The binder, a nanobody, covered a largely nonpolar surface formed by helices, a strand and an adjoining loop on a DUF5678 domain-containing protein from unclassified Candidatus Bathyarchaeota. All structures and effects described here came from comparing computed models of the complex, and none was measured.

Target sequence: METEMVRSLARDSKWLTENYEKIQNSGNKVVVIKNEEVILETEDYEEMLALLEERNEDPAFLVIEVVPPKDAAFIL

Starting nanobody: QVQLVESGGGLVQPGGSLRLSCAASGFTISNARINWYRQVPGQGLEWVTSIIAGDYTFYADSVKGRFTVSRDNPKSTVSLQMNSLKPEDTGVYYCMALIFLGGFSLHWGQGTQVTVSS

The predicted pose of the binder on its target:
């Protein structure tokens, strides 16, 4: 069965894919997407959890990703 | 071809434990977001837990402290350890993957029945 949870995840996952390079330029981060918008960028998981709790955000409706920096590692 | 197959469901008494597995094929599981949902007949789908890249985990309030999700990349599986089971945990448990394979897609397993009853 579809639900708003699944629709939100699908929409925001697609949005993340389409905007990935822009988000990646900020360096290694935990990134939270809601309604086609970055609502949080943190350096670590515990900071992200604390902010989600403070804001009463429900993880069931959020896209949460670890985004490596564009220049990480190597690439030539 | 992407495929998810749940297993490990069954009948258990209240207070017991079960371990569900979600075996993945056709994609690399290591960075995929894997969600567990459950559904009681006649009711809507309920989110149970998620595991994302980096193996960070999130849990519904109703299962925190009792359920643990984990990923075994060499075996291409995600497991859901369910302890201190209650009748309210009864339902069909589904794993779902969010993956990118020539584009974004969602994939569901077929479900595995968990029944908690004396």
């Amino acid at each position: 069965m579809e639900t708003e949870m699944v629709r939100s995840l699908a929409r925001d996952s697609k949005w993340l894919t389409e905007n990935y390079e822009k988000i990646q330029n900020s360096g290694n981060k935990v990134v939270v997407i809601k309604n086609e918008e970055v609502i949080l960028e943190t350096e670590d998981y515990e900071e992200m959890l604390a902010l989600l709790e403070e804001r009463n955000e429900d993880p069931a409706f959020l896209v949460i990703e670890v985004v490596p920096p564009k220049d990480a590692a190597f690439i030539l | 071809q992407v495929q998810l197959v749940e297993s490990g469901g069954g009948l258990v008494q209240p207070g017991g434990s079960l371990r569900l597995s979600c075996a993945a094929s056709g994609f690399t599981i290591s960075n995929a977001r894997i969600n567990w949902y459950r559904q009681v007949p006649g009711q809507g789908l309920e989110w149970v837990t998620s595991i994302i890249a980096g193996d960070y985990t999130f849990y519904a309030d109703s299962v925190k402290g009792r359920f643990t999700v984990s990923r075994d990349n060499p075996k291409s599986t995600v497991s859901l350890q369910m302890n201190s089971l209650k009748p309210e945990d009864t339902g069909v448990y589904y794993c779902m993957a969010l993956i990118f394979l020539g584009g974004f897609s969602l994939h569901w397993g077929q479900g595995t029945q968990v029944t908690v009853s004396s």

Residues are numbered sequentially along each chain, without an antibody numbering scheme. Each variant was made from the working design, the best so far, and compared with it. Substitutions were always in the binder, and the residues they touched belonged to the target.

The first variant combined I52D and F100W. Ile52, in CDR2, had packed against target Ile64, while Phe100, in CDR3, had no steady partner. Judged against the working design, the pair conferred diminished predicted binding. The complex could not be modelled with confidence, but a charged aspartate would plausibly be a poor neighbor for a nonpolar strand residue.

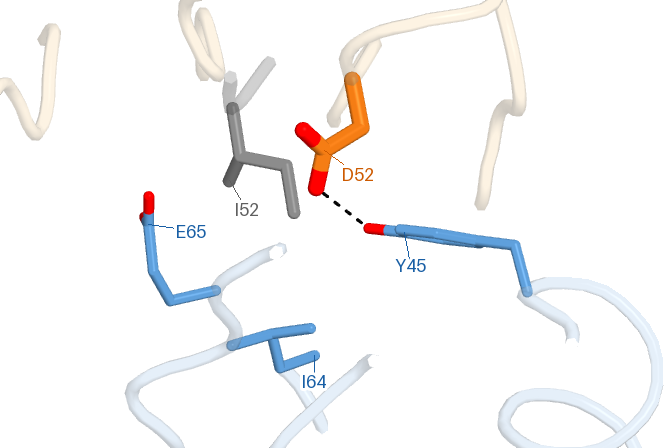
I52D is shown near target Tyr45, Ile64 and Glu65, with the old side chain gray, the new one orange and target residues blue. Throughout, dashed lines are the polar contacts of just the one model drawn; the text goes by what most predictions agree on, which may be fewer bonds.

I52V and F100Q changed the same sites, the isoleucine on target Ile64 and the unengaged phenylalanine. This variant behaved in the prediction as a severely compromised binder. Its placement was uncertain. Valine kept the branching and nonpolar character of isoleucine but may have lacked its reach, although the glutamine could equally have been responsible.

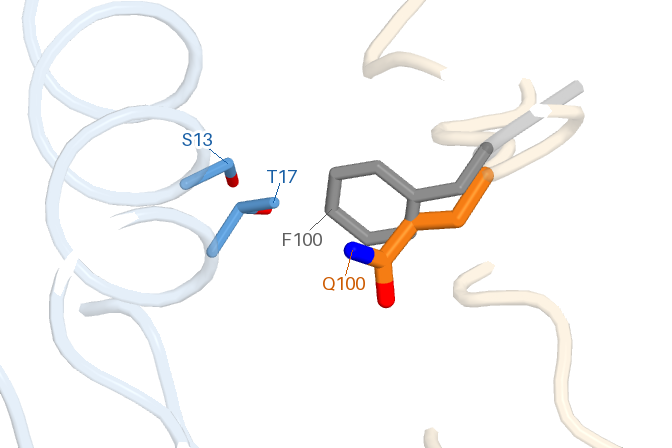
F100Q is shown near target Ser13 and Thr17, with the variant laid onto the earlier design's pose.

F58A and L106I altered Phe58, which lay against target Leu49 and Pro59, and Leu106, which met Ala10. With these substitutions, the binder was predicted to hold the target less firmly. No dependable arrangement emerged, but trimming a ring to a methyl group probably removed useful nonpolar surface.

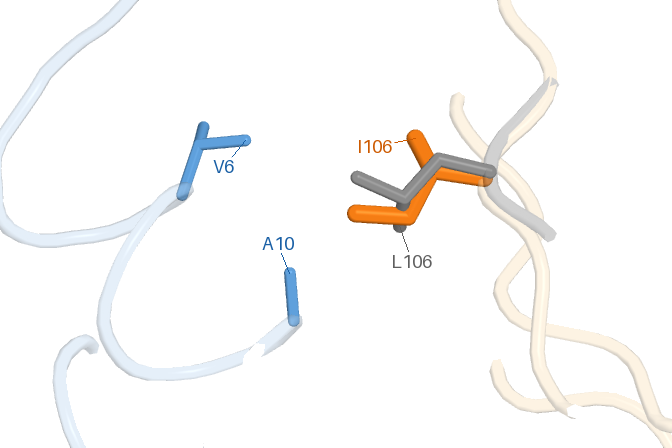
L106I is shown near target Val6 and Ala10, superposed on the earlier pose.

I52Q and Y56D replaced the CDR2 residues resting on target Ile64 and Tyr45, respectively. When binding was examined, the computed result was a large loss relative to the working design. The new contacts were unresolved. Both substitutions put polar groups where hydrocarbon or a ring had been, and shielding such groups from water is usually costly.

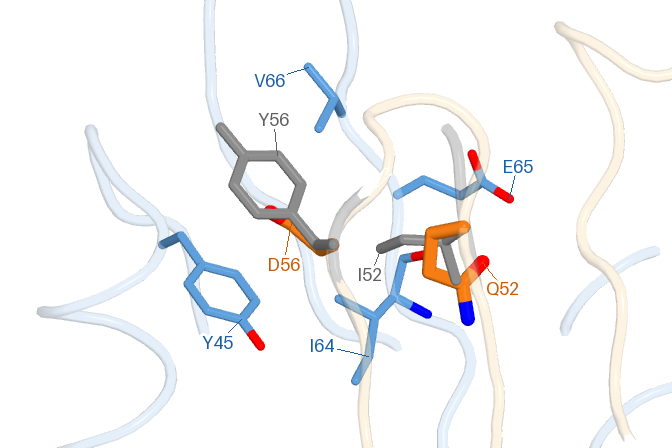
I52Q and Y56D are shown near target Tyr45, Ile64, Glu65 and Val66, superposed on the earlier pose.

I52R and F104Y changed the isoleucine on target Ile64 and the CDR3 phenylalanine on Ser13. As long as both were included, the binder was expected to fall far short of the working design. There was no reliable pose to inspect, though a long, charged arginine seemed ill suited to packing on Ile64.

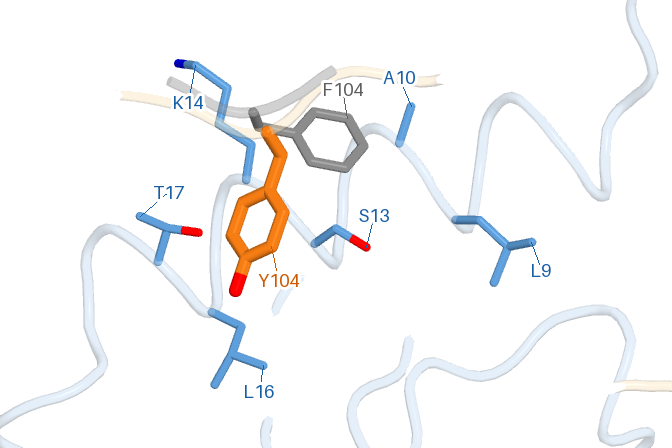
F104Y is shown near target Ala10, Ser13, Leu16 and Thr17, superposed on the earlier pose.

I52L, D55G, Y56F and F58I reworked CDR2. Asp55 had no steady contact, while Ile52 touched target Ile64, Tyr56 touched Tyr45, and Phe58 touched Leu49 and Pro59. Against the working design, the set conferred weaker modelled binding. The docking was uncertain, but all the packing positions had stayed nonpolar, which suggested that shape mattered too.

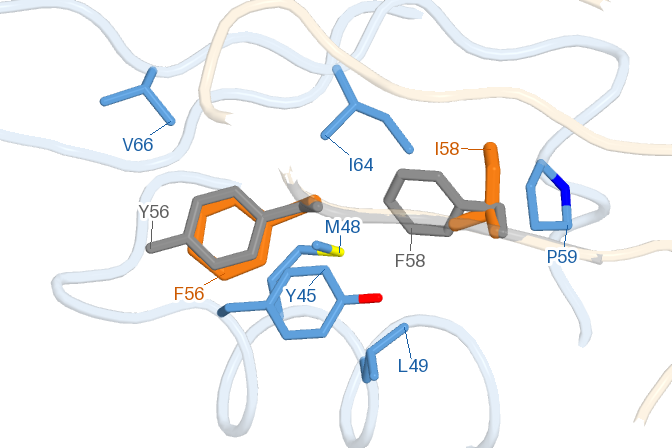
Y56F and F58I are shown near target Tyr45, Leu49, Pro59 and Ile64, superposed on the earlier pose.

R33M and F104L replaced Arg33, a CDR1 residue hydrogen-bonded to the backbone of target Leu62, and the ring on Ser13. The variant behaved as a much poorer binder in the models and found no convincing position. Methionine cannot donate a side-chain hydrogen bond, which may have contributed.

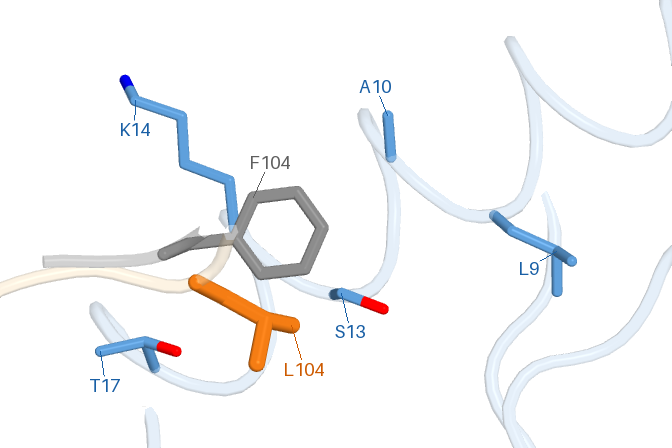
F104L is shown near target Leu9, Ala10, Ser13 and Thr17, superposed on the earlier pose.

R33H, N35S, F58I and F104Y came together. Arg33 had bonded to target Leu62, Asn35 had grazed Leu9, Phe58 had covered Leu49 and Pro59, and Phe104 had met Ser13. With this set, the binder held the target less firmly in the prediction. Without a trustworthy structure, the cause remained open.

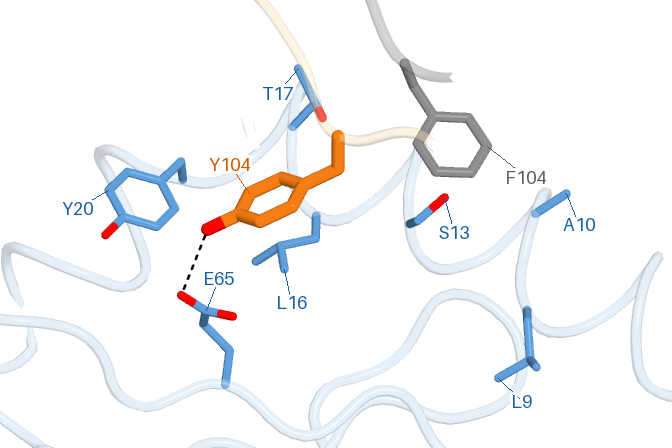
F104Y is shown near target Ser13, Leu16, Thr17 and Tyr20.

R33Y, N35V, F58L and F100S altered the bond to target Leu62, the light touch on Leu9, the packing on Leu49 and Pro59, and the unengaged Phe100. The predicted result for binding was a large loss. The pose was again uncertain, though a rigid tyrosine may have been unable to reach the backbone as arginine had.

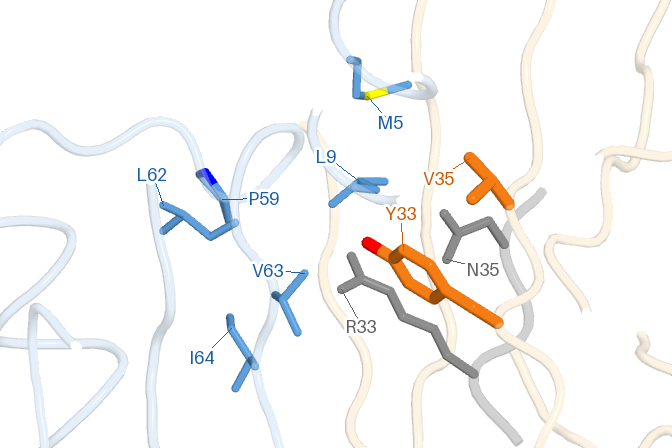
R33Y and N35V are shown near target Leu9, Pro59, Leu62 and Val63.

Y56A and T57D changed the tyrosine on target Tyr45 and a threonine with no steady partner. With both included, the binder was expected to underperform the working design. No contacts could be assigned reliably. Alanine may have been too small to cover Tyr45, or the added charge may have been unwelcome on this acidic target.

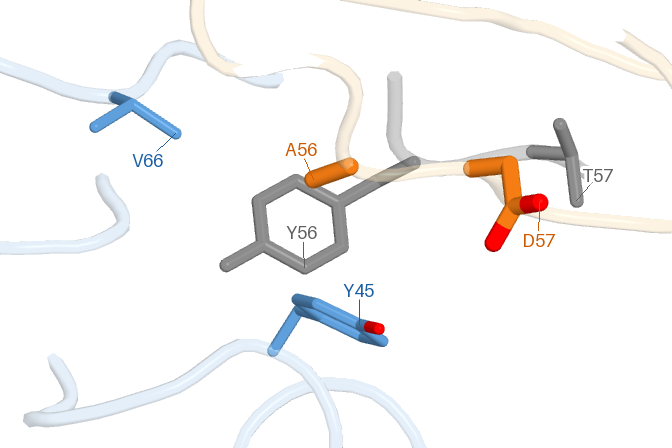
Y56A and T57D are shown near target Tyr45 and Val66.

F100R and L101I replaced neighboring CDR3 residues, neither in steady contact with the target. Judged against the working design, they conferred greatly improved predicted binding, and both were carried forward. Arg100 packed on target Leu16 and Tyr20 and formed a salt bridge with Glu65, while binder Leu98 gained contact with Leu9. Arginine's long stem and charged tip probably suited this mixed patch. Ile101 made no steady contact, though an indirect contribution could not be excluded.

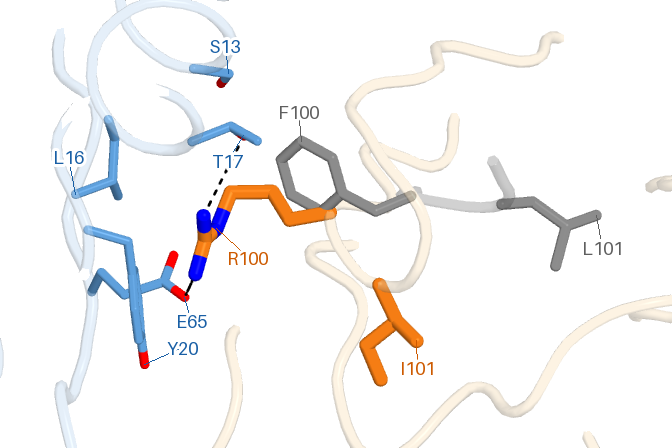
F100R and L101I are shown near target Leu16, Thr17, Tyr20 and Glu65.

R33Q and L98I changed the arginine, by then bonded to the backbone of target Pro59 and Leu62, and the leucine on Leu9. The variant behaved as an improved binder in the prediction and became the working design. Gln33 bonded to the backbone of Leu62 and Ile64, and Ile98 packed on Val63. An amide can both donate and accept hydrogen bonds, which likely suited the strand's exposed edge. Binder Tyr56, Phe58 and Phe104 gained target Leu49, Leu52 and Leu16, respectively, while contacts with Thr3 and Val66 and the bond from binder Thr57 to Tyr45 were lost.

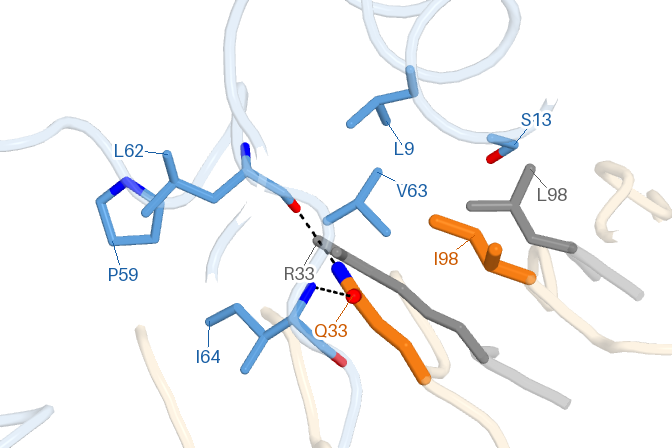
R33Q and L98I are shown near target Leu9, Leu62, Val63 and Ile64.

D55G, Y56V, R100G and G102Y spanned CDR2 and CDR3. Tyr56 had packed on target Tyr45 and Leu49, and Arg100 on Tyr20, while Asp55 and Gly102 had no steady partners. With these substitutions, the binder was predicted to hold the target more firmly, and all were kept. Val56 preserved the tyrosine's contacts, Gly55 stayed free, and Tyr102 only brushed Thr17. The backbone of Gly100 bonded to Thr17, and that of binder Gly103 to Ser13, Lys14 and Thr17, while Phe104 left Ser13 and Leu16 and lost its backbone bond to Thr17. Glycine's flexibility may have let CDR3 settle against the helix, though no substitution was tested alone.

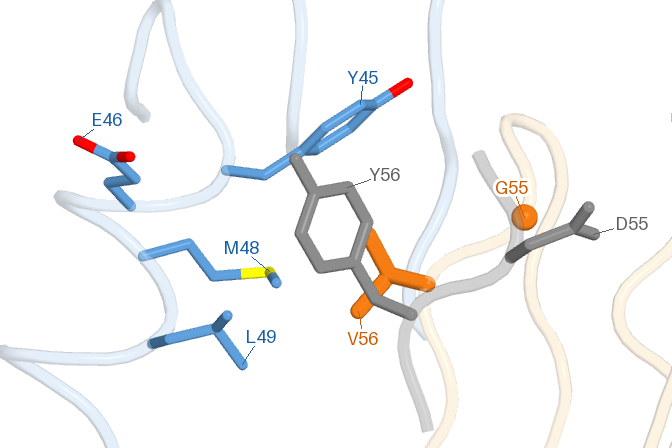
Y56V and D55G are shown near target Tyr45, Glu46, Met48 and Leu49.

V56Y, I98L, G100F and I101L restored starting residues. Val56 had touched target Tyr45 and Leu49, Ile98 had touched Val63, Gly100 had bonded to Thr17, and Ile101 now rested on Tyr20. The computed result for binding was a steep loss. Tyr56 and Leu98 kept the same partners, but Phe100 and Leu101 had no steady ones. Binder Gly103 lost its bonds to the helix and Phe104 resumed its earlier contacts, suggesting that the close fit of CDR3 had come undone.

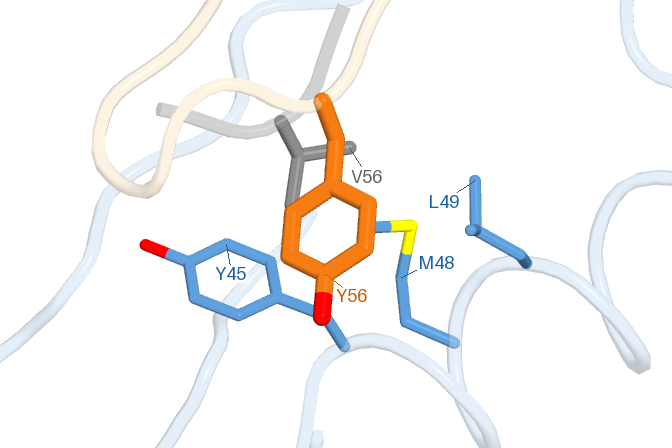
V56Y is shown near target Tyr45, Met48 and Leu49.

G103V and F104L changed the glycine bonded to target Ser13, Lys14 and Thr17, and the ring now lying across Lys14, Thr17 and Glu18. As long as both were present, the binder was expected to trail the working design. Val103 kept only the bond to Thr17 and Leu104 no longer reached Glu18, although binder Ile98 gained Ser13. A branched side chain at 103 probably hindered the backbone's close approach.

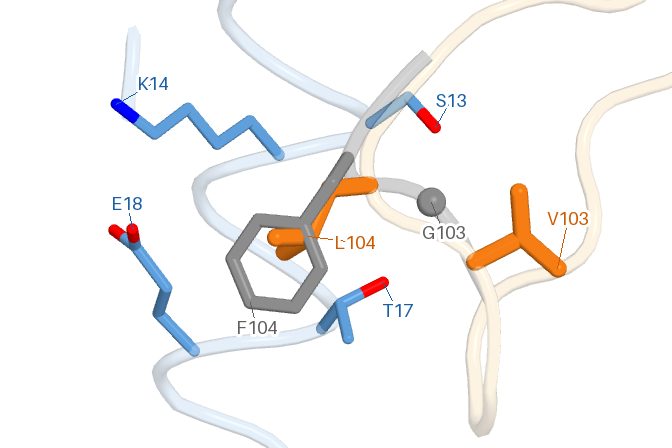
F104L and G103V are shown near target Ser13, Lys14, Thr17 and Glu18.

Q33R, I52L, F58I and G100R involved all three binding loops. Gln33 had bonded to target Leu62 and Ile64, Ile52 had packed on Ile64 and Val66, Phe58 on Leu49, Leu52, Pro59 and Ile64, and Gly100 had bonded to Thr17. Against the working design, the set conferred sharply diminished predicted binding. Arg33 bonded to Pro59 and Leu62, binder Leu52 shifted to Tyr45, and Ile58 kept only Leu49 and Pro59, so all three left Ile64. Arg100 formed a salt bridge with Glu65 and bonded to Tyr20 and Val66, but this apparently could not offset the looser hold on the strand.

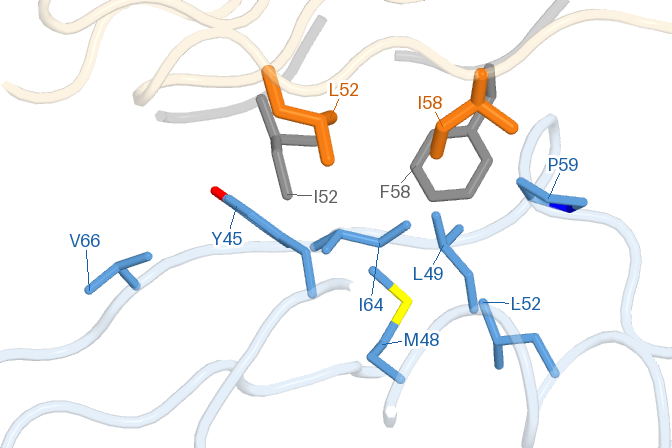
F58I and I52L are shown near target Tyr45, Leu49, Leu52, Pro59, Ile64 and Val66.

F58L and I98V shrank the ring spanning target Leu49, Leu52, Pro59 and Ile64 and the isoleucine on Val63. The variant behaved as a badly compromised binder in the prediction. Leu58 retained only Pro59, Val98 just skimmed Ser13 and Val63, and binder Gly103 lost its bond to Lys14. The smaller side chains likely left the interface underfilled.

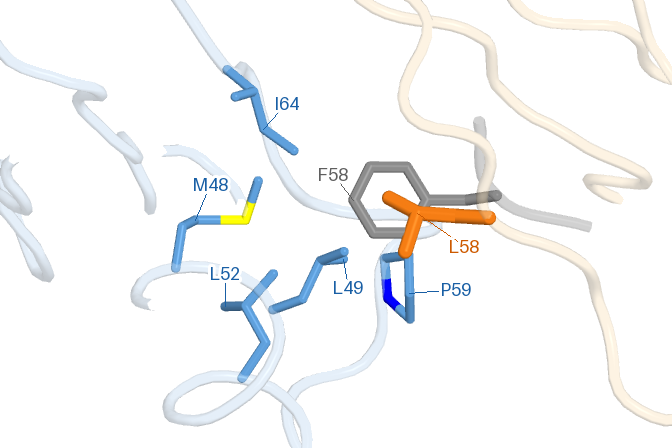
F58L is shown near target Leu49, Leu52, Pro59 and Ile64.

G54N, Y102H, F104S and L106Q introduced polar side chains. Gly54 had grazed target Tyr45 and Tyr102 had grazed Thr17, while Phe104 had covered Lys14, Thr17 and Glu18, and Leu106 had covered Leu9 and Ala10. With this set, the binder was predicted to hold the target far less firmly. Asn54 bonded to Tyr45 and packed on it and Val66, but His102 and Ser104 made no steady contact, Gln106 kept only Ala10, and binder Gly103 lost its bonds. Nonpolar packing had probably helped hold CDR3 against the helix.

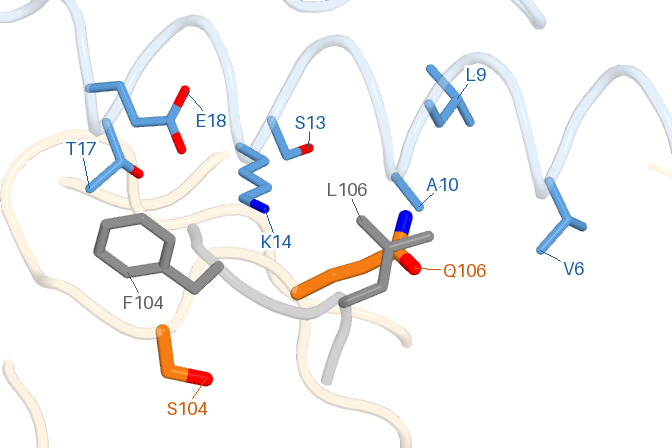
L106Q and F104S are shown near target Leu9, Ala10, Lys14, Thr17 and Glu18.

The best design overall carried R33Q, D55G, Y56V, L98I, F100G, L101I and G102Y. Its modelled interface was confident, and its predicted binding was far better than that of the start.

Final nanobody: QVQLVESGGGLVQPGGSLRLSCAASGFTISNAQINWYRQVPGQGLEWVTSIIAGGVTFYADSVKGRFTVSRDNPKSTVSLQMNSLKPEDTGVYYCMAIIGIYGFSLHWGQGTQVTVSS

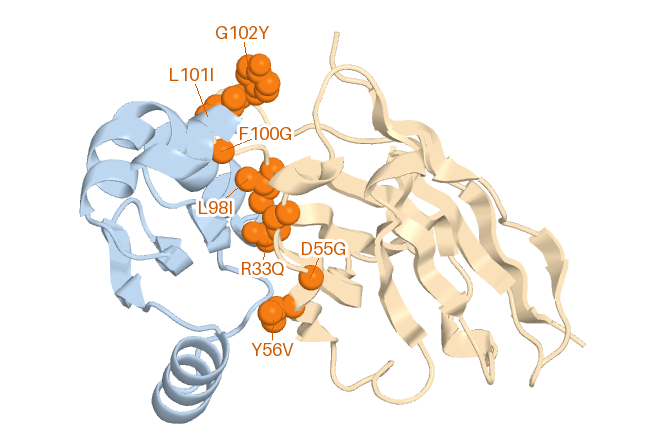
The whole final complex is shown with the target pale blue, the binder pale orange and side chains that differ from the start as orange spheres.

Although substitutions were never tested singly, the predictions favored a consistent pattern. On the target's strand and nearby nonpolar patch, they favored glutamine at binder position 33 for the backbone of Leu62 and Ile64, isoleucine at 52 for Ile64 and Val66, and isoleucine at 98 for Val63. A broad phenylalanine at 58 spanned Leu49, Leu52, Pro59 and Ile64, while valine at 56 sufficed for Tyr45 and Leu49.

Along the target helix bearing Ser13, Lys14 and Thr17, they favored glycines at binder positions 100 and 103 for backbone hydrogen bonds, flanked by nonpolar Ile101, Phe104 and Leu106. The binder's framework residues Tyr37, Trp47 and Trp108, never varied, covered target Met5, Val6, Pro59 and Ala60. The predictions argued against polar or smaller replacements at 52 and 104, shrinking 58 or 98, adding bulk at 103, and gaining a salt bridge at the expense of close packing.